Client: How does an antibody grip a site where greasy helical side chains sit beside loops bearing acids and other polar groups? Burying the first is favorable, but the second need new partners when they lose water. The target is the PTS HPr component phosphorylation site from Oscillospiraceae.

Target sequence: MVTEYTAYKIRFTTVKEVQQFIRLANMVGYTIDLKQSHYCVNASSIVGIFALDLENEVIMFVPTEHEKNAEEMFAEFIIK

Starting antibody Fv: VH: EVQLVQSGAEVKKPGASVKVSCKASGYSRISFYMHWVRQAPGQGLEWMGRIVLELGLANYAQKFQGRVTMTRDTSISTAYMELSRLRSDDTAVYYCARKWDQYWGQGTLVTVSS VL: QSVLTQPPSVSEAPRQRVTISCSGSSSNSGSYDVHWYQQLPGKAPKLLIYYDDKRPAGVSDRFSGSKSGTSASLAISGLQSEDEADYYCAAFDPYFGRIVFGGGTKLTVL

Modelled complex:
Amino acid sequence: MVTEYTAYKIRFTTVKEVQQFIRLANMVGYTIDLKQSHYCVNASSIVGIFALDLENEVIMFVPTEHEKNAEEMFAEFIIK
Amino acid sequence: EVQLVQSGAEVKKPGASVKVSCKASGYSRISFYMHWVRQAPGQGLEWMGRIVLELGLANYAQKFQGRVTMTRDTSISTAYMELSRLRSDDTAVYYCARKWDQYWGQGTLVTVSS
Amino acid sequence: QSVLTQPPSVSEAPRQRVTISCSGSSSNSGSYDVHWYQQLPGKAPKLLIYYDDKRPAGVSDRFSGSKSGTSASLAISGLQSEDEADYYCAAFDPYFGRIVFGGGTKLTVL
């Protein structure tokens, strides 16, 4: 079975926002991947997420079937 | 505005260790990483490594692997760089810097002489 | 190991324009962002340009950055004596924040 993903540009301005994002990513019940350049990490992994350059834009991949929930839950992080 | 204030100059003998501190203060700002860069007299900039401030996990340049340790104390907003088994070619100004901050720490001169 | 090559020095007359080149190797190809730092004599380096062509607040628009392929350039227009400094390019690998610095370029304003 092939899962389709919807991509969102996201940004963090404080450490508290990163902590909140990780908390939400662990709560929503679907897998979220973060991609930057050629790296891809699981958004639920605090070690993984901090391996990226969080001081720049990151791409969030959400299963398309959950895009409405993601747009609501992660609204404060989504650019555009 | 974020200010990075480093500990004072140090004179060390070969074989010793040095630990440089870097205290952050100022405005609330995205600040996930601290980099350490050194500059020998009359030479260019040399990246040593960086630490993830939230986790205390660090990545080091290969040249310094095994001799450098980067740590932090979040309760006082201070990062540390320790360089061991010093030799004369470790004489340099050591800077702390945060990515994309316009201004680095003021630098800490470490002189290694017998 | 990655190497960023800069000319050791450049010079130009006041009010003219100068360009400082930064040529990369394979690990600092067009997929890595290039940054530029100014270091005045006796001072810590100061960020001039980040992500190839962006200026921090407070940096004069006389400074501009560009990148094409594996080569990047810092341009300084309207040269002033205060621009005499060492200039460093740096390539940034976003994963784990690794940085490679160029060897530096001494700018002289004649």

Consultant: All structures and binding outcomes here are computed, not measured. Numbering runs sequentially along each chain, without an antibody scheme, and binder residues are marked heavy or light.

Client: What does heavy E54->L, in CDR-H2, do?

Consultant: It ranks better and becomes the working design. The start has no reliable binding pose, whereas heavy L54 now rests against target V15, Q19 and F50. Leucine plausibly suits this mostly nonpolar patch, where a carboxylate would be costly to bury.

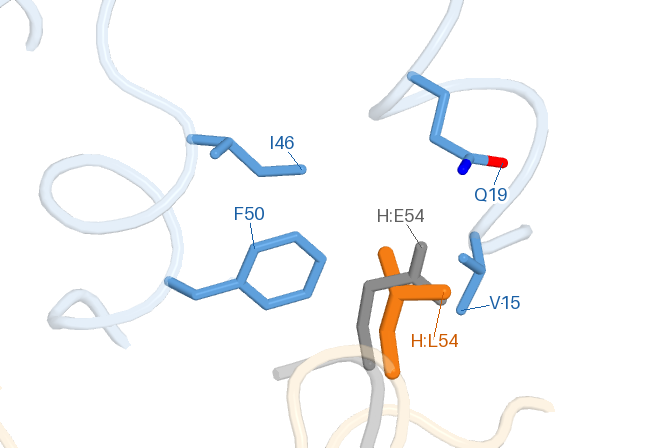
Heavy E54->L beside target V15, Q19, I46 and F50, with the old side chain gray, the new orange and target residues blue. The close-ups each come from a single predicted structure, whose polar contacts are dashed; the discussion ignores those that don't recur across predictions.

Client: What about heavy L55->W/light Y51->N, in CDR-H2 and CDR-L2?

Consultant: The design ranks far worse, with no dependable pose. Heavy L55 normally contacts target I46 and F50, while light Y51 hydrogen-bonds to target D53 and lies against N56. Tryptophan may be too bulky, or asparagine too short.

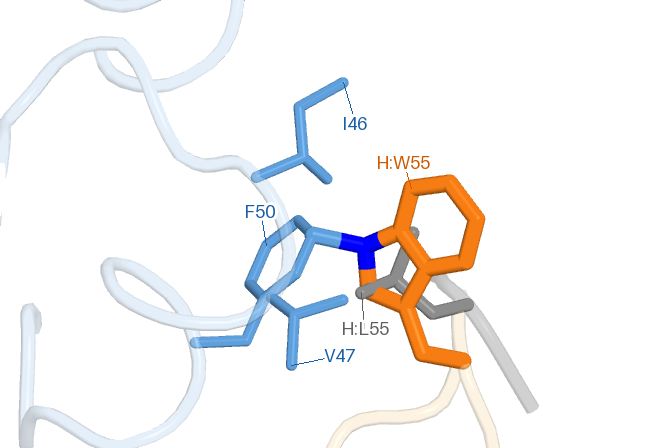
Heavy L55->W beside target I46, V47 and F50.

Client: And heavy F32->I, in CDR-H1?

Consultant: It is expected to reduce affinity sharply. The phenylalanine nestles among target T14, V15, V18, F50, L54 and E55; with isoleucine, no convincing complex emerges. A smaller, branched side chain probably cannot fill that space as the ring does.

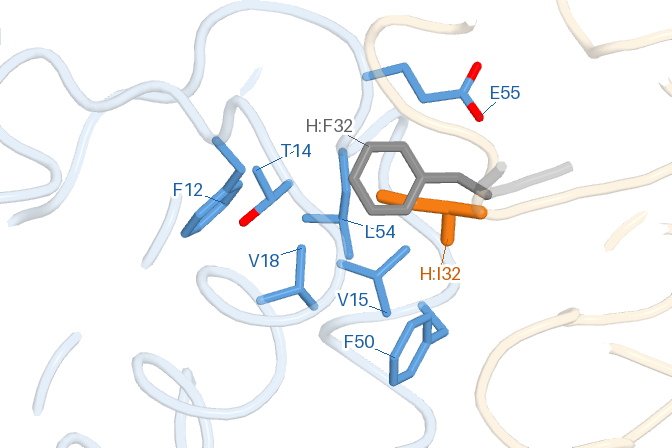
Heavy F32->I among target T14, V15, V18, F50, L54 and E55.

Client: How does heavy F32->K/light F96->V fare, the latter in CDR-L3?

Consultant: It ranks far worse, and its placement is uncertain. Lysine would bring charge into the largely nonpolar surroundings of heavy F32. Light F96 meets target A51 through packing and a backbone hydrogen bond, which valine might disturb. Either could be responsible.

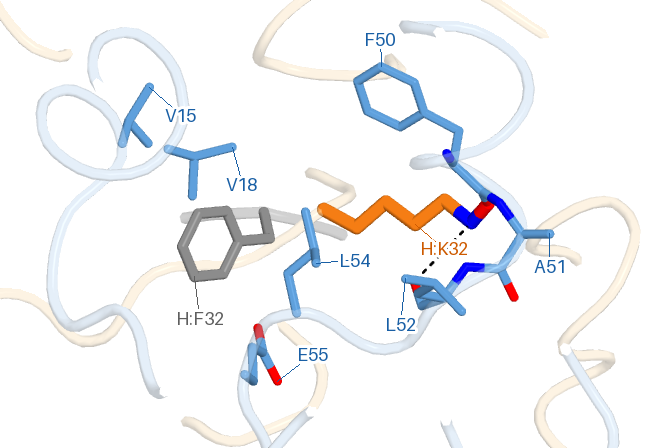
Heavy F32->K near target V15, V18, F50 and L54.

Client: What happens with heavy Y33->L/heavy L55->E, spanning CDR-H1 and CDR-H2?

Consultant: A much weaker binder is expected, without a settled pose. Heavy Y33 hydrogen-bonds to the backbone of target F50, L52 and L54, which a leucine side chain cannot do. Glutamate would also put charge beside target I46 and F50, so the blame cannot be divided.

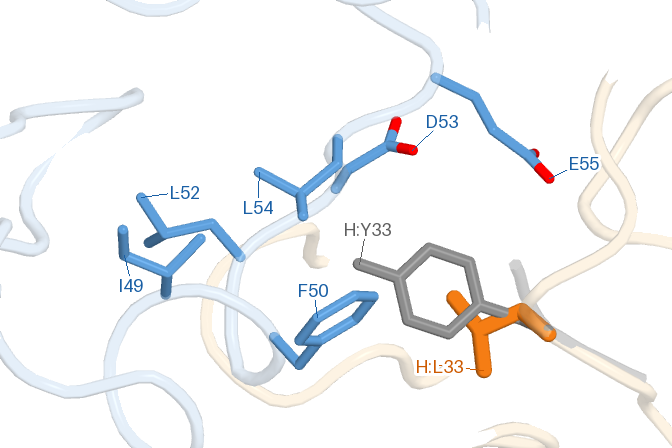
Heavy Y33->L, overlaid on the earlier pose, near target F50, L52 and L54.

Client: And heavy Y33->H with the CDR-L3 substitution light Y95->I?

Consultant: This ranks far worse too, and cannot be placed reliably. Histidine may not reach the backbone groups that heavy Y33 binds, while isoleucine replaces a ring lying against target Y39, A51 and L52.

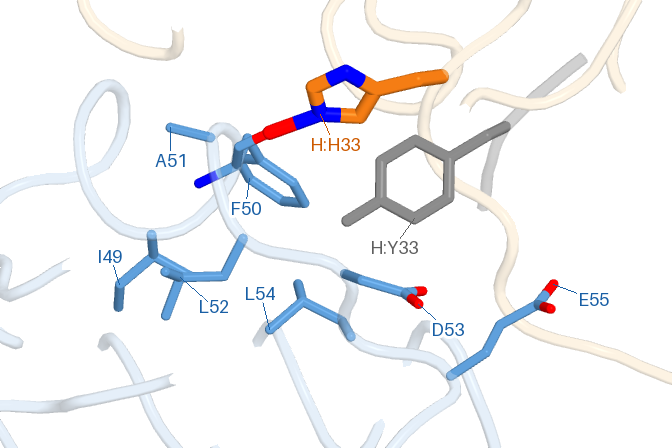
Heavy Y33->H near target F50, L52, L54 and E55.

Client: What does light P94->L do in CDR-L3?

Consultant: The modelled interface deteriorates badly, leaving no trustworthy pose. The proline only grazes target Q36, S37, A51, L52 and D53, so contacts hardly explain this. Its rigid backbone may hold the loop in shape.

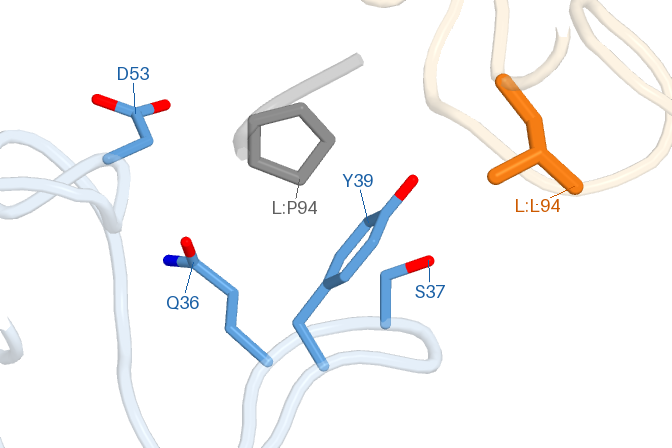
Light P94->L, overlaid on the earlier pose, near target Q36, S37, Y39 and D53.

Client: What about light Y95->I alone?

Consultant: It ranks far worse. Replacing the ring that covers target Y39, A51 and L52 is enough to unsettle the pose, suggesting that a broad aromatic face matters here. The earlier pairing therefore tells us little about heavy Y33->H itself.

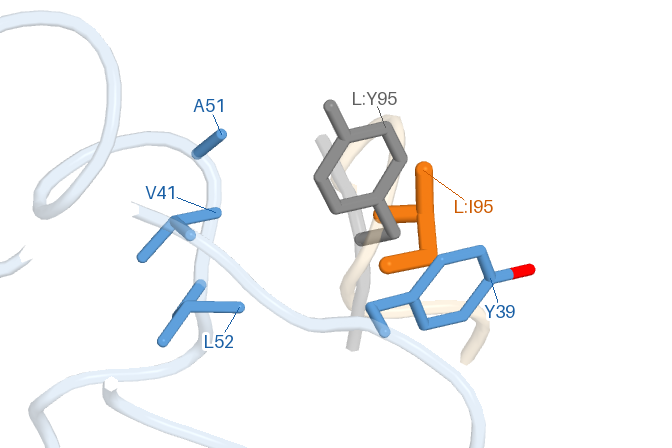
Light Y95->I, overlaid on the earlier pose, beside target Y39, V41, A51 and L52.

Client: And heavy L55->P/light Y51->R?

Consultant: A large loss of affinity is expected, with no clear binding arrangement. Proline could bend CDR-H2 and give up leucine's contact with target I46 and F50. Arginine might seem a natural partner for target D53, but it may not reproduce tyrosine's geometry. Neither substitution is isolated.

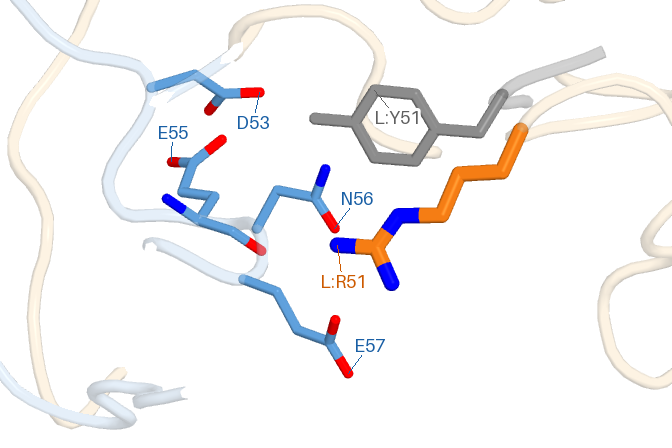
Light Y51->R, overlaid on the earlier pose, near target D53, E55, N56 and E57.

Client: How about heavy I30->T/heavy W100->H, in CDR-H1 and CDR-H3?

Consultant: The modelled interface improves, and both join heavy E54->L in the working design. Heavy I30 leans on target T13, whereas threonine just brushes T13 and T14. Heavy W100 hydrogen-bonds to the backbone of target E55, whereas histidine packs against that residue. Elsewhere, light Y32 gains contact with target H38 and a hydrogen bond to Y39. Smaller polar side chains may suit these polar loops, though neither substitution can take sole credit.

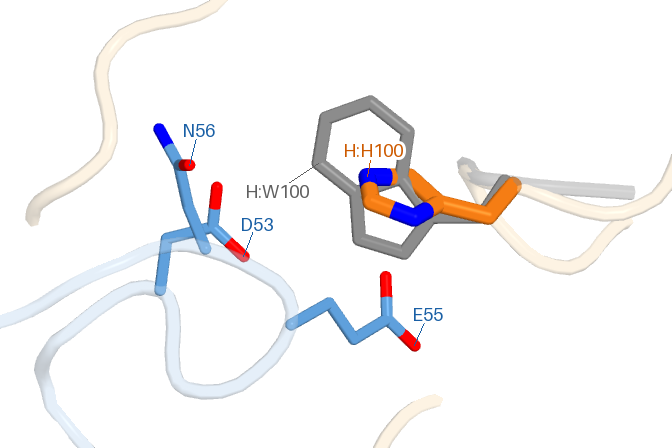
Heavy W100->H beside target D53, E55 and N56.

Client: What comes of heavy R29->F/heavy F32->Y, both in CDR-H1?

Consultant: The pair ranks far worse than the working design and yields no reliable pose. Heavy R29 makes only glancing contact with target V15, while heavy F32 is closely surrounded. An added hydroxyl may not fit there, or the new phenylalanine may disturb the loop.

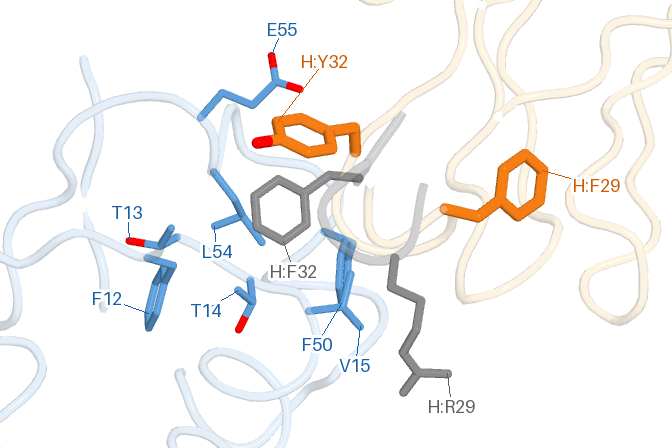
Heavy R29->F/heavy F32->Y, overlaid on the earlier pose, near target T13, T14, V15 and F50.

Client: And heavy L57->I, in CDR-H2?

Consultant: The ranking is essentially unchanged, so the working design keeps leucine. Both isomers contact target V47, which seems to accept either shape. Light Y32 loses its contact with target H38 at no evident cost.

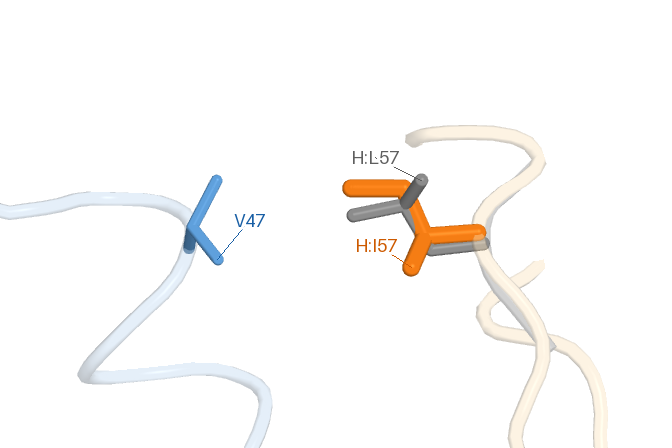
Heavy L57->I beside target V47.

Client: What about heavy F32->L/heavy V52->P, the latter in CDR-H2?

Consultant: This is expected to be a much weaker binder. Leucine keeps most of the ring's neighbors but misses target F50, while proline still touches F50 as valine does. Heavy Y33 loses its hydrogen bond to the target F50 backbone, and heavy L55 leaves target I46. Gains elsewhere, including a bond from heavy K99 to the target E55 backbone, do not compensate. Either substitution may loosen the fit around target F50.

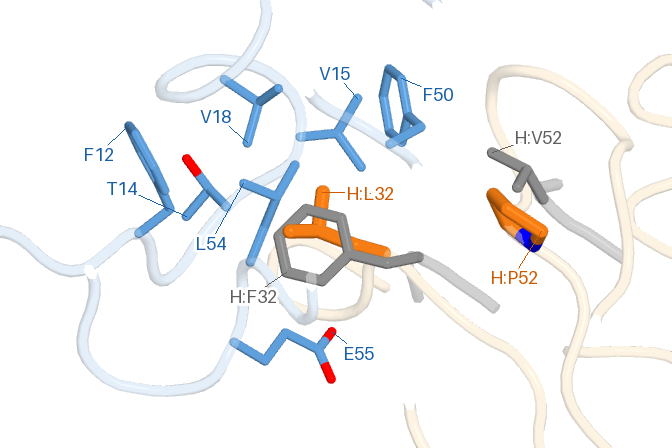
Heavy F32->L/heavy V52->P among target V15, V18, F50, L54 and E55.

Client: How does light S31->D/light D33->N, in CDR-L1, compare?

Consultant: It is expected to enhance affinity, and both substitutions enter the working design. Light S31 only skims target S37, but aspartate lies against target H38 and hydrogen-bonds to it. Light D33 is in faint contact with target N56, and asparagine has no lasting partner. Heavy T30 settles against target T13, while light Y32 loses target H38 and Y39, and light P94 also loses Y39. Moving a negative charge toward the histidine and away from the acidic loop may explain the gain, but the two effects are not separated.

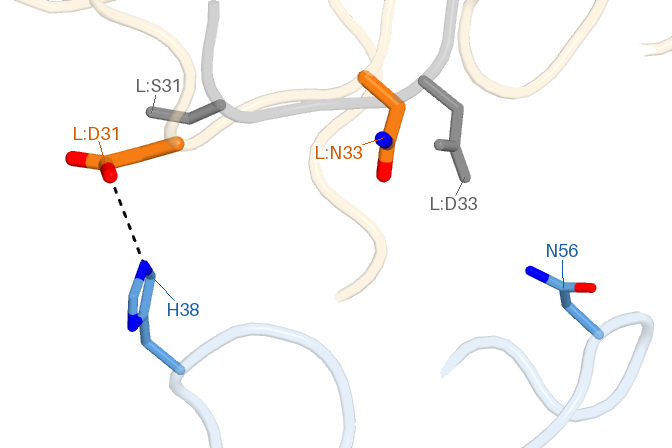
Light S31->D/light D33->N near target H38 and N56.

Client: And heavy L55->Q/light K54->R, the latter in CDR-L2?

Consultant: That design ranks worse. Glutamine keeps contact with target F50 but loses I46. Arginine hydrogen-bonds to target N56, which lysine scarcely reaches, yet this apparently does not repay the lost nonpolar contact.

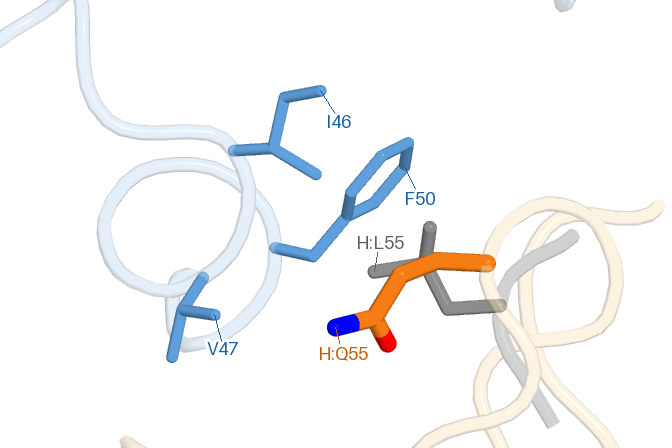
Heavy L55->Q beside target I46, V47 and F50.

Client: What does light G97->V do in CDR-L3?

Consultant: The modelled interface deteriorates greatly. Neither residue has a persistent target contact, so the effect looks indirect. Light D93 stops packing against target Y39, light P94 loses its backbone hydrogen bond with target D53, and heavy Y33 comes away from target E55, although heavy K99 gains a bond there. Glycine probably permits a loop conformation that valine resists.

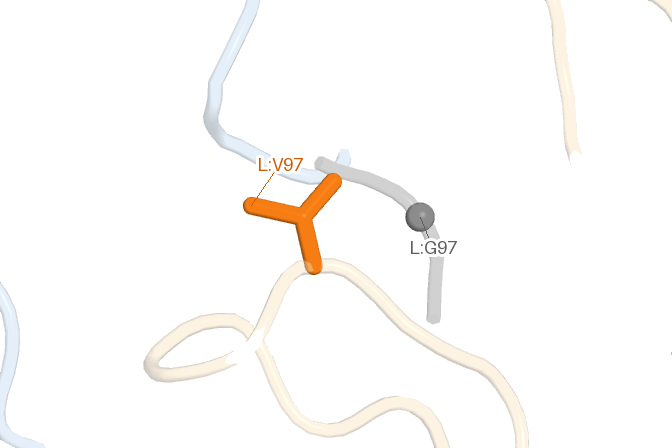
Light G97->V, with the old binder overlaid on the new pose and no target residue near enough to draw.

Client: What about heavy V52->I/heavy L55->Q?

Consultant: It ranks far worse, with no credible pose. Both original residues touch target F50. Isoleucine may crowd that ring, while glutamine makes its surroundings more polar.

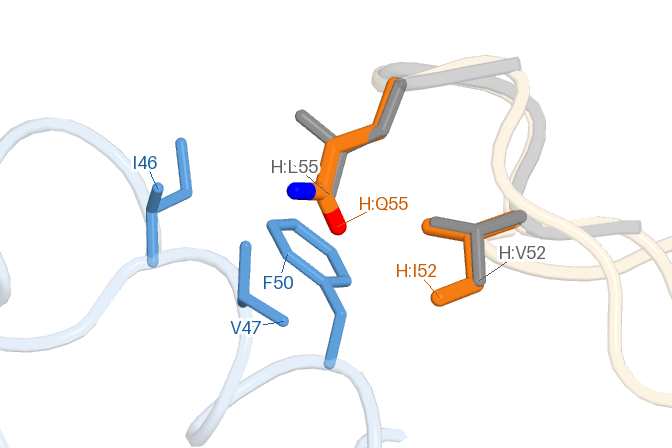
Heavy V52->I/heavy L55->Q near target I46, V47 and F50.

Client: And heavy L55->Q by itself?

Consultant: Affinity is expected to fall steeply. Glutamine again retains target F50 and loses I46. Other contacts go too: heavy Y33 packing with target F50, heavy L57 with target V47, and light Y95 with target L52. The leucine seems to help seat the wider interface. Since the pairing with light K54->R suffers less, that arginine may partly offset the damage.

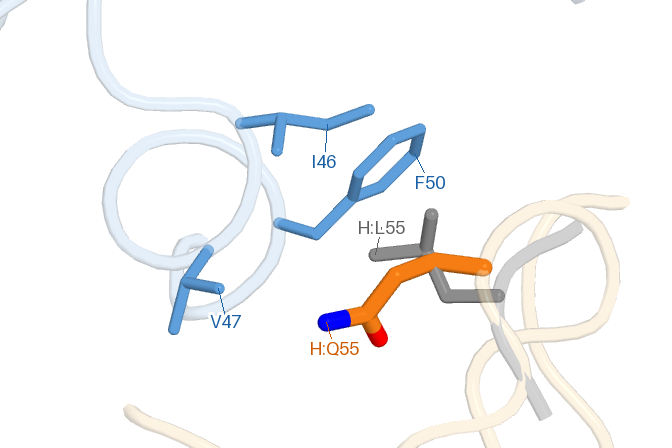
Heavy L55->Q next to target I46, V47 and F50.

Client: Which design is best overall?

Consultant: The one carrying heavy I30->T/heavy E54->L/heavy W100->H/light S31->D/light D33->N. It ranks far better than the start, and its interface is predicted with confidence.

Its sequence: VH: EVQLVQSGAEVKKPGASVKVSCKASGYSRTSFYMHWVRQAPGQGLEWMGRIVLLLGLANYAQKFQGRVTMTRDTSISTAYMELSRLRSDDTAVYYCARKHDQYWGQGTLVTVSS VL: QSVLTQPPSVSEAPRQRVTISCSGSSSNSGDYNVHWYQQLPGKAPKLLIYYDDKRPAGVSDRFSGSKSGTSASLAISGLQSEDEADYYCAAFDPYFGRIVFGGGTKLTVL

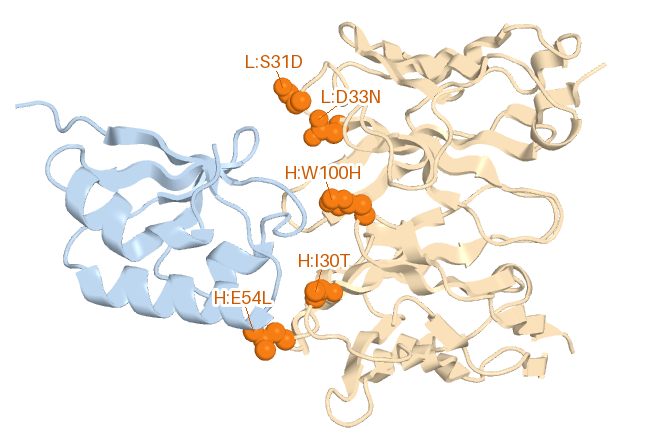
The whole final complex, with the target pale blue, the binder pale orange and side chains that differ from the start as orange spheres.

Client: So what does this target want from a binder?

Consultant: The predictions favor nonpolar cover for its helical patch. Heavy V52, L54 and L55 surround target F50, with heavy L54 also reaching target V15 and heavy L55 reaching target I46. Leucine or isoleucine at heavy 57 covers target V47. Phenylalanine is favored at heavy 32, against target V15, V18 and L54; every design replacing it ranks far worse.

Along the target's loops, they favor well-placed hydrogen bonds and aromatic rings. Heavy Y33 binds the target backbone, heavy H100 and light Y51 bind target D53, light D31 binds target H38, and light D93 binds target Y39. Light Y95 and F96 cover target A51. Several of these preferences rest on paired substitutions or contacts alone, so they are less certain.

The predictions argue against charged or polar side chains at heavy 54 and 55, and against trading the rings at heavy 32 or light 95 for isoleucine. They also favor keeping light P94 and G97, which probably shape CDR-L3 despite making little side-chain contact with the target.